Mutational analysis of a nanobody against dihydroorotase

The target was dihydroorotase from Flavobacteriales.

Target sequence: MKKLCLLLLLATSFTFANNSNPQNTPQIGDVLVINAPSNNAYKHVDFPKLNTIVKRGGIATYKGVIGKHVVVKKVNTQNDGSTEVVLESKNKDKFFRFLKTVKADYHKSLESGEISKI

Starting nanobody, numbered sequentially along the chain: EVQVVESGGGLVQPGGSLRLSCAASGFNPSIYTYDIGWYRQAPGNQHERVAIILYSGDTYYPDSVKGRFTISRDNAKNTGYLQMNSLKSEDTAVYYCATLLFSLGRYPAAYWGQGTQVTVSS

Predicted starting complex, target first:
Amino acid sequence: MKKLCLLLLLATSFTFANNSNPQNTPQIGDVLVINAPSNNAYKHVDFPKLNTIVKRGGIATYKGVIGKHVVVKKVNTQNDGSTEVVLESKNKDKFFRFLKTVKADYHKSLESGEISKI
Amino acid sequence: EVQVVESGGGLVQPGGSLRLSCAASGFNPSIYTYDIGWYRQAPGNQHERVAIILYSGDTYYPDSVKGRFTISRDNAKNTGYLQMNSLKSEDTAVYYCATLLFSLGRYPAAYWGQGTQVTVSS
Repeated sequence: MKKLCLLLLLATSFTFANNSNPQNTPQIGDVLVINAPSNNAYKHVDFPKLNTIVKRGGIATYKGVIGKHVVVKKVNTQNDGSTEVVLESKNKDKFFRFLKTVKADYHKSLESGEISKI
Repeated sequence: EVQVVESGGGLVQPGGSLRLSCAASGFNPSIYTYDIGWYRQAPGNQHERVAIILYSGDTYYPDSVKGRFTISRDNAKNTGYLQMNSLKSEDTAVYYCATLLFSLGRYPAAYWGQGTQVTVSS
């Protein structure tokens, strides 16, 4: 039944759409979640290193971005065929008090768990 | 429990207009904010997001509907609207509203309506 299939949690797709072609490319306006990085270092979301954050007047922690909702503002295809997204905080506040946007490798960030779809 | 109900679908001639409504209920609006998205699916096609409005008021549209569709919201009524102008036969689809609920310290969740049919035919 359409209603039952449409009431599923995050990562749920439409039953009919999932059988035909799951959405695999980001769209401007997509909302994503920033997750904790492995070993306290982001590999695929291009957040600054912790010492850079301190030098720019921030606190040396990624806690302020973990769980944060972000919006895809731009989608760029790179020369190697990878998909780059430009992310802004959904509330439009600055990451670490100074950074308005961050770039990420969309597919690698999803695969590594550094971001999640809603 | 959270419920999302679409309305306003129907039969319309090419070039005509329809306004869809998305009423959300079953959550405490003092605790939750929410984003509203409209998706459509025609038989044999993939679903397509045709509009999203964030709680901030920011809106996004794909090129296929940009300039013809306008999403809006009335937070006092917990209702979103999709104004569809200059309708074309290729806009014929079932339209679904998705409501993304957010609150501090709680896992975000998406809730979908049952769909409302829009048919553009002479």

The structures and binding effects described here may be plausible, but all were computed and none was measured.

1. The first candidate carried L100I+F102H in CDR3. In the starting nanobody, the initial incumbent, L100 rested against target I118, and F102 against target H69, K90 and I118. Predicted affinity decreased, and the pair was dropped. The candidate could not be placed on the target with confidence. A more polar ring at 102 or altered branching at 100 may have disturbed the packing around I118, but their effects could not be separated.

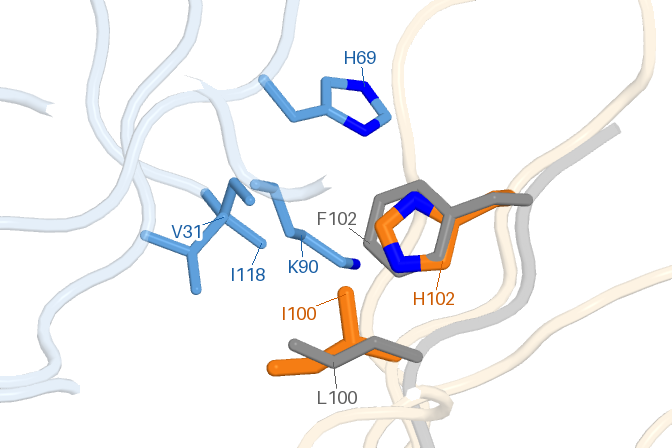
L100I+F102H, with old side chains in gray, new ones in orange, and target V31, H69, K90 and I118 in blue. In every panel, a dashed line is a polar contact in that particular model; some don't hold up in repeat predictions, and the text doesn't count them.

2. D35E lengthened a CDR1 aspartate that formed a salt bridge with target K90. This candidate ranked lower than the incumbent and was set aside. No reliable binding geometry emerged. Since glutamate keeps the charge and adds only a methylene group, the position probably depended on exactly where the carboxylate sat.

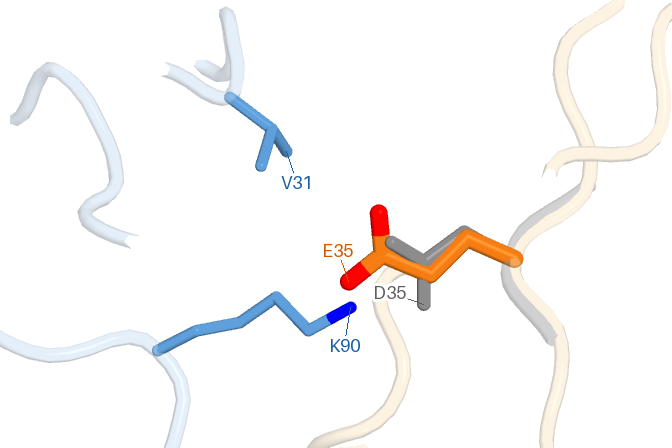
D35E laid onto the incumbent's pose, with target V31 and K90.

3. Y55D replaced a CDR2 tyrosine that had no consistent contact with the target. The mutation was predicted to be advantageous, and the candidate became the incumbent. The nanobody shifted on the target, and D55 came just within reach of target K90. Attraction between the new carboxylate and the lysine was a plausible cause, although the contact was marginal.

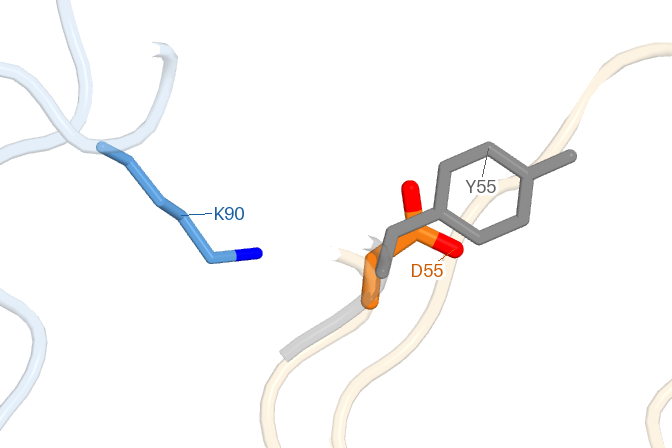
Y55D shown with target K90.

4. Y107P put proline in place of a CDR3 tyrosine that only grazed target N35. Predicted affinity increased, and the mutation was carried forward. The binding orientation moved, but P107 had no stable partner on the target, so its contacts did not explain the gain. Proline restricts the backbone and may have favored a useful loop shape.

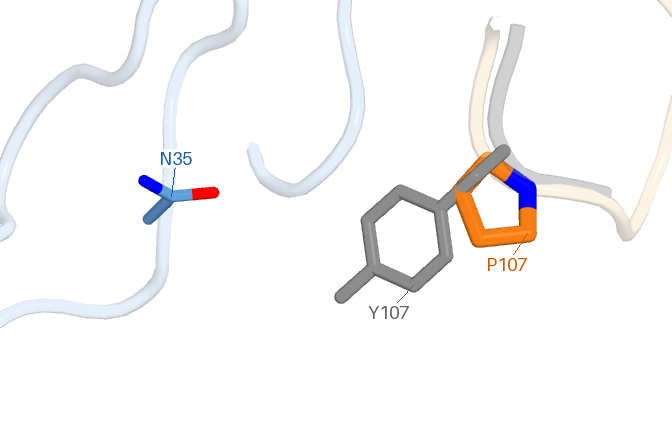
Y107P shown with target N35.

5. F102Q+P108V changed two CDR3 residues on adjoining parts of the target. In the incumbent, F102 lay against target V31, H69, K90 and I118, and P108 against target V33 and I118. The candidate ranked far lower and was discarded. Its placement was too uncertain to assign contacts. Losing the aromatic ring, the proline's rigidity or both could have undermined this largely nonpolar patch.

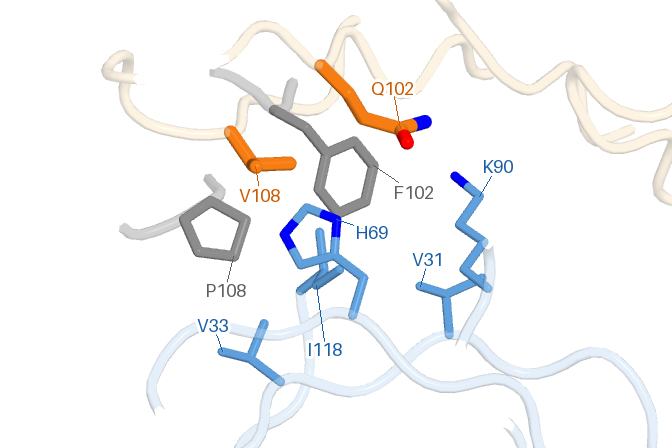
F102Q+P108V with target V31, V33, H69, K90 and I118.

6. N28D+G105T altered a CDR1 asparagine and a CDR3 glycine, neither of which was in steady contact with the target. This candidate ranked higher and took over as the incumbent. Neither D28 nor T105 engaged the target consistently, leaving the improvement unexplained by contacts. Added negative charge or a less flexible CDR3 might have contributed, but neither mutation could be credited alone.

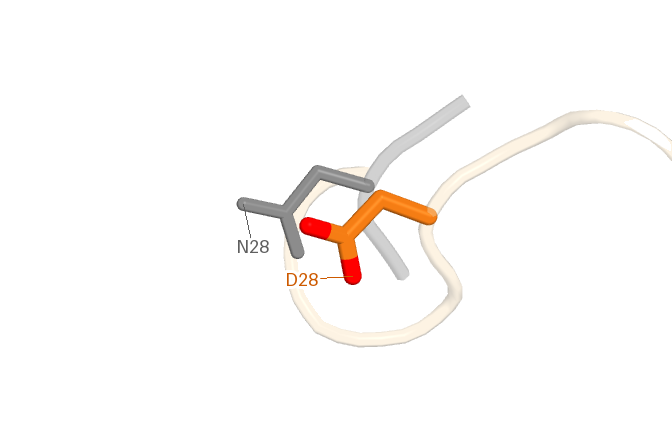
N28D, with no target residue close enough to be drawn.

7. I52Y+F102S enlarged a CDR2 residue that brushed target G29 and shrank the CDR3 residue that covered target V31, H69, K90 and I118. Predicted affinity decreased sharply, so the incumbent stayed. There was no trustworthy model of the complex. Serine could hardly replace the surface of a phenyl ring, and tyrosine might have crowded G29; either could have contributed.

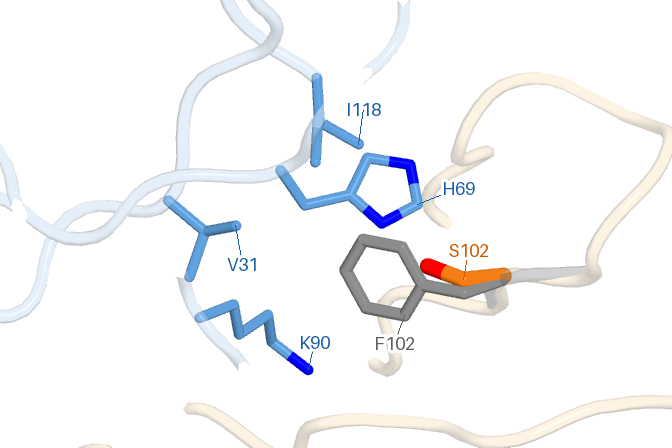
F102S superimposed on the incumbent's pose, with target V31, H69, K90 and I118.

8. F102H+A110D combined two CDR3 mutations. F102 contacted target V31, H69, K90 and I118, while the methyl group of A110 also met I118. The pair was predicted to be severely damaging and was not kept. The bound arrangement remained uncertain. Both mutations added polarity where the incumbent met an isoleucine, which offers no compensation for stripping water from a polar group, and this was a likely cost.

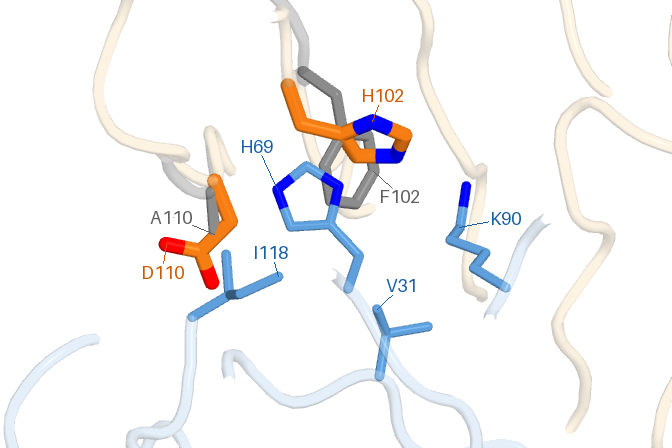
F102H+A110D laid onto the incumbent's pose, with target V31, H69, K90 and I118.

9. Y60F removed the hydroxyl from a CDR2 tyrosine that lay across target I28, G29 and V71 and hydrogen-bonded to target K73. The candidate ranked lower, and tyrosine was retained. Although the nanobody shifted, F60 kept the same packing partners, while the bond to K73 was gone. The hydroxyl therefore appeared to contribute something that the ring alone could not.

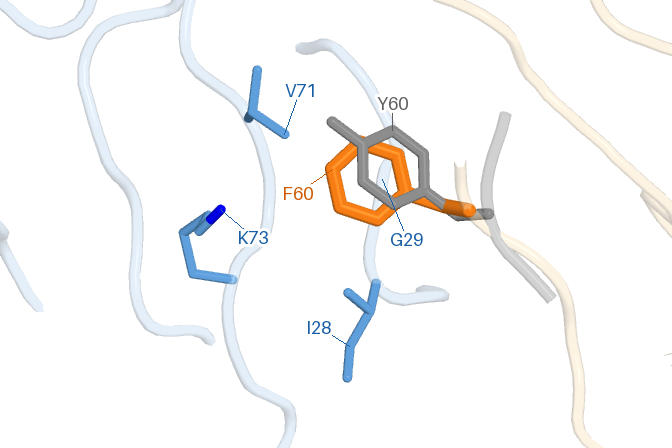
Y60F with target I28, G29, V71 and K73.

10. D35E+D55P changed aspartates in CDR1 and CDR2, both of which formed salt bridges with target K90 in the current incumbent. A large decrease in predicted affinity followed, and the pair was rejected. No dependable complex was obtained. D35E had already been unfavorable alone in an earlier background, and proline at 55 may have added to the loss by removing a charge and constraining the loop.

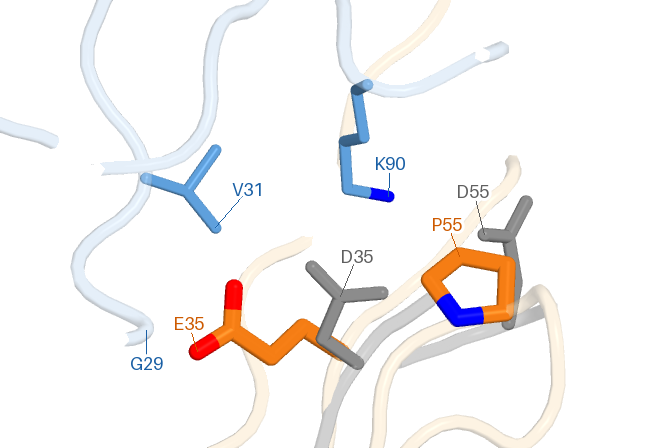
D35E+D55P overlaid on the incumbent's pose, with target G29, V31 and K90.

11. F102Q by itself exchanged the CDR3 ring that contacted target V31, H69, K90 and I118 for an amide side chain. It ranked far below the incumbent and was dropped. The nanobody no longer had a well-defined position on the target. This mutation was thus sufficient for a large loss without the P108V of candidate 5, probably because flexible, polar glutamine could not supply a broad hydrophobic face.

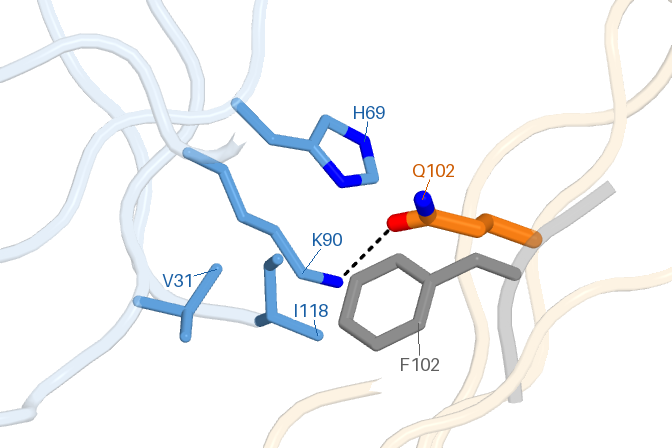
F102Q with target V31, H69, K90 and I118.

12. P108T+A109K altered neighbors in CDR3, where P108 sat against target V33 and I118 and A109 only skimmed I118. Predicted affinity decreased, leaving the incumbent in place. T108 packed against target H69 and I118 and hydrogen-bonded to H69, but did not keep the V33 contact. K109 still only skimmed I118, while binder L100 gained packing there. The new interactions apparently failed to offset the loss of proline, the added positive charge or both.

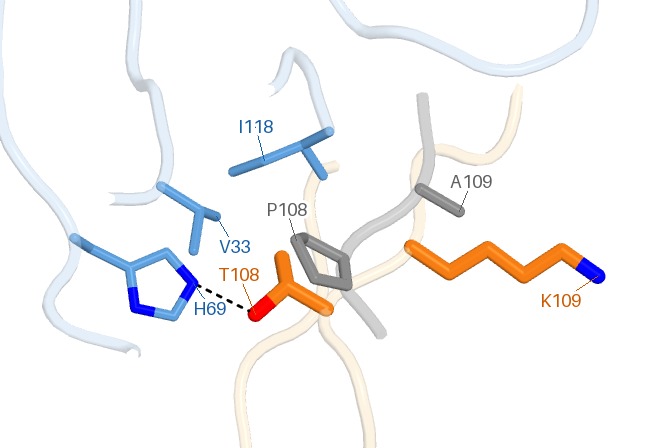
P108T+A109K with target V33, H69 and I118.

13. L100F+P108L introduced larger hydrophobic residues into CDR3. In the incumbent, L100 made only light contact with target I118, and P108 rested on target V33 and I118. The combination was predicted to be strongly damaging and was discarded. Its contacts could not be reliably modelled. Nonpolar character alone was evidently insufficient, perhaps because space was limited or the loop needed its proline.

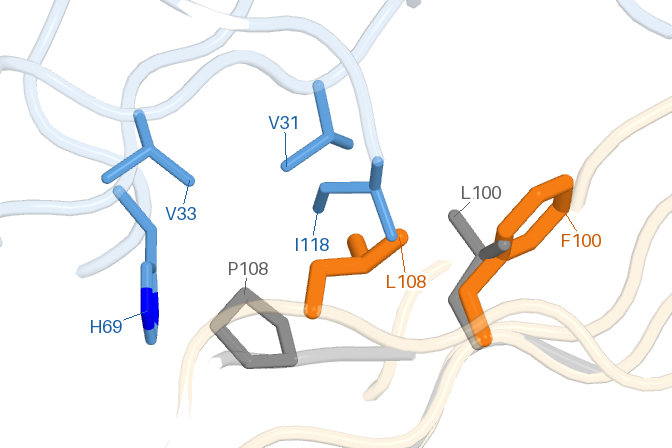
L100F+P108L laid onto the incumbent's pose, with target V31, V33, H69 and I118.

14. P108I changed only the CDR3 proline that lay against target V33 and I118. The candidate ranked much lower, so proline stayed. No convincing binding mode was found. Together with the valine, threonine and leucine candidates, each of which carried a second mutation, this suggested that proline's compact shape or backbone constraint mattered more than hydrophobicity.

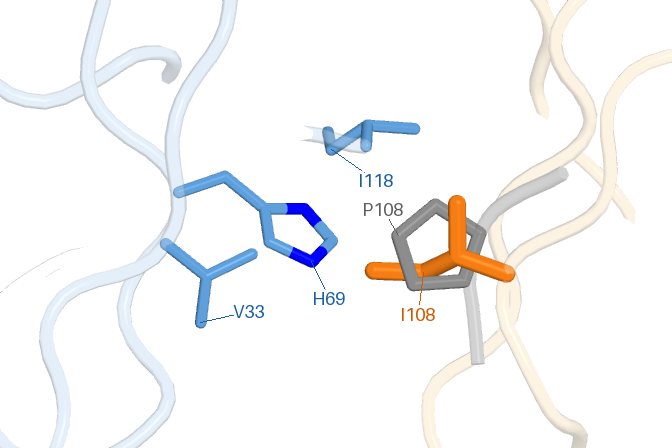
P108I with target V33, H69 and I118.

15. I52L+A110E changed the CDR2 isoleucine that brushed target G29 and the CDR3 alanine that met target I118. Predicted affinity decreased greatly, and neither mutation was kept. In a shifted complex, L52 packed against G29 and binder L100 against I118, but E110 found no steady partner. Binder R49 lost its backbone hydrogen bond with target Q27 and its packing against G29, and binder Y60 lost its packing against target V71. A charge beside I118 or a reshaped side chain beside G29 may have displaced the wider interface.

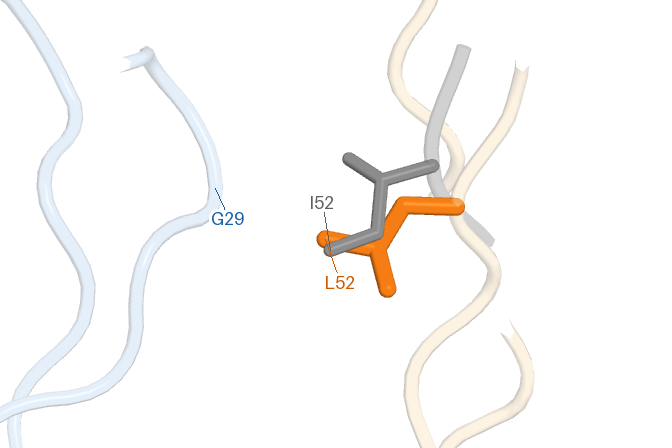
I52L shown with target G29.

16. D58E+L104K lengthened a CDR2 aspartate that formed a salt bridge with target K92 and replaced a CDR3 leucine with no lasting target contact. The pair was predicted to be advantageous, making this candidate the incumbent. E58 bridged to both target K73 and K92, whereas K104 remained unengaged. Binder H47 also gained a backbone hydrogen bond with target Q23, and binder P108 gained packing against target H69. Glutamate's longer reach was a plausible explanation, though a contribution from L104K could not be excluded.

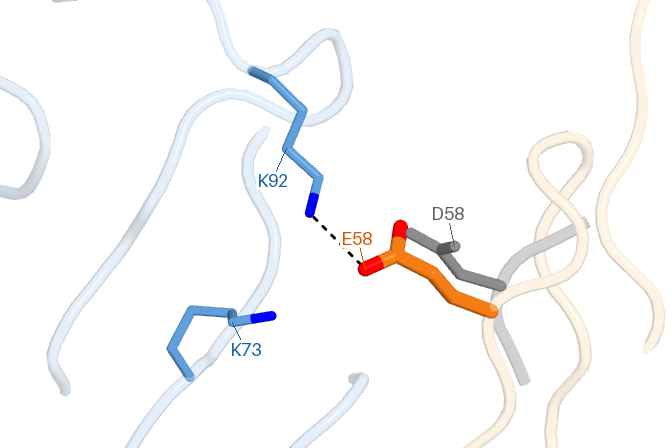
D58E with target K73 and K92.

17. F102D+A109V placed an acid at the CDR3 position that covered target V31, H69, K90 and I118, and enlarged an alanine at the edge of I118. The candidate ranked far lower and was set aside. It could not be positioned reliably. Any attraction to K90 was probably outweighed by lost aromatic packing, in line with the other mutations at 102, although the effect of A109V was not isolated.

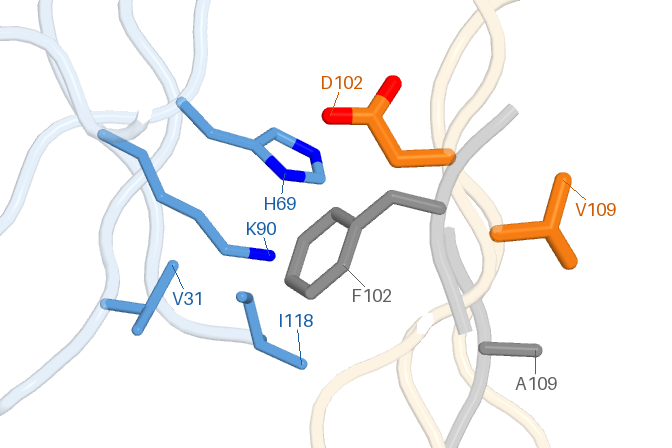
F102D+A109V with target V31, H69, K90 and I118.

18. L100N+A109Y changed a CDR3 leucine that now rested on target V31, along with the CDR3 alanine that grazed target I118. Predicted affinity decreased steeply, and the incumbent was retained. The nanobody shifted, with N100 against I118 and Y109 lacking a stable contact. Binder L54 gained packing against target K90, but binder F102 lost its packing against V31 and K90, and binder H47 lost its bond with target Q23. Either mutation may have rearranged CDR3 enough to unseat F102.

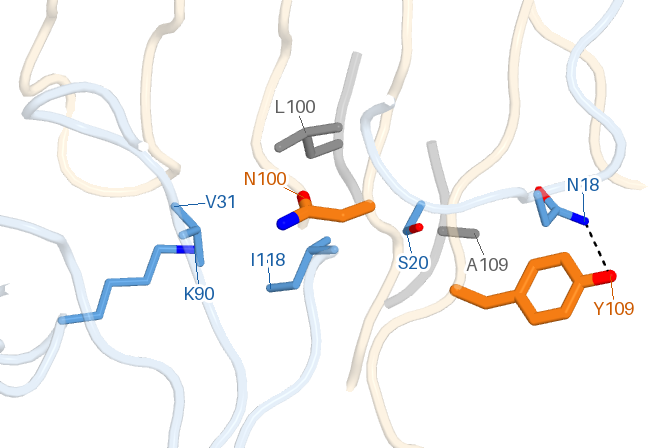
L100N+A109Y with target N18, S20, V31, K90 and I118.

The best design overall was candidate 16, which carried N28D+Y55D+D58E+L104K+G105T+Y107P and ranked far higher than the starting nanobody.

Final sequence: EVQVVESGGGLVQPGGSLRLSCAASGFDPSIYTYDIGWYRQAPGNQHERVAIILDSGETYYPDSVKGRFTISRDNAKNTGYLQMNSLKSEDTAVYYCATLLFSKTRPPAAYWGQGTQVTVSS

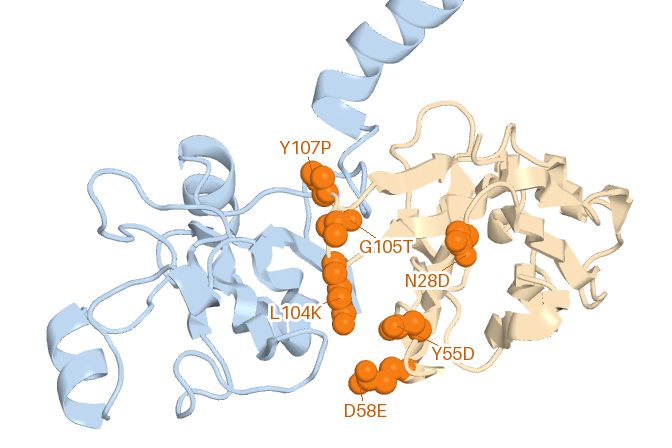
The whole final complex, with the target in pale blue, the nanobody in pale orange and side chains that differ from the start as orange spheres.

Against this target, the predictions favored a closely fitted nonpolar CDR3 surface over target V31, V33, H69 and I118. The clearest preferences were phenylalanine at binder position 102 and proline at 108, as every candidate that replaced either ranked lower. Leucine at 100 and alanine at 110 completed the patch, although they were only tested in paired mutations. Proline was also favored at 107, without any steady contact.

The predictions also favored acids of suitable length facing the target's lysines: aspartates at binder positions 35 and 55 for K90 and, less certainly, glutamate at 58 for K73 and K92. Tyrosine at 60 supplied both a ring for target I28, G29 and V71 and a hydroxyl for K73, with binder I52 packed alongside on G29. In the framework, Q46 and H47 met the target loop at P22 and Q23, and R49 hydrogen-bonded along target Q27 to G29 and formed a salt bridge with D30, though these binder positions were never varied.

On this computed evidence, the changes to avoid were polar or small residues at binder position 102, replacement of proline at 108, a longer acid at 35, loss of the hydroxyl at 60 and, more tentatively, a negative charge at 110.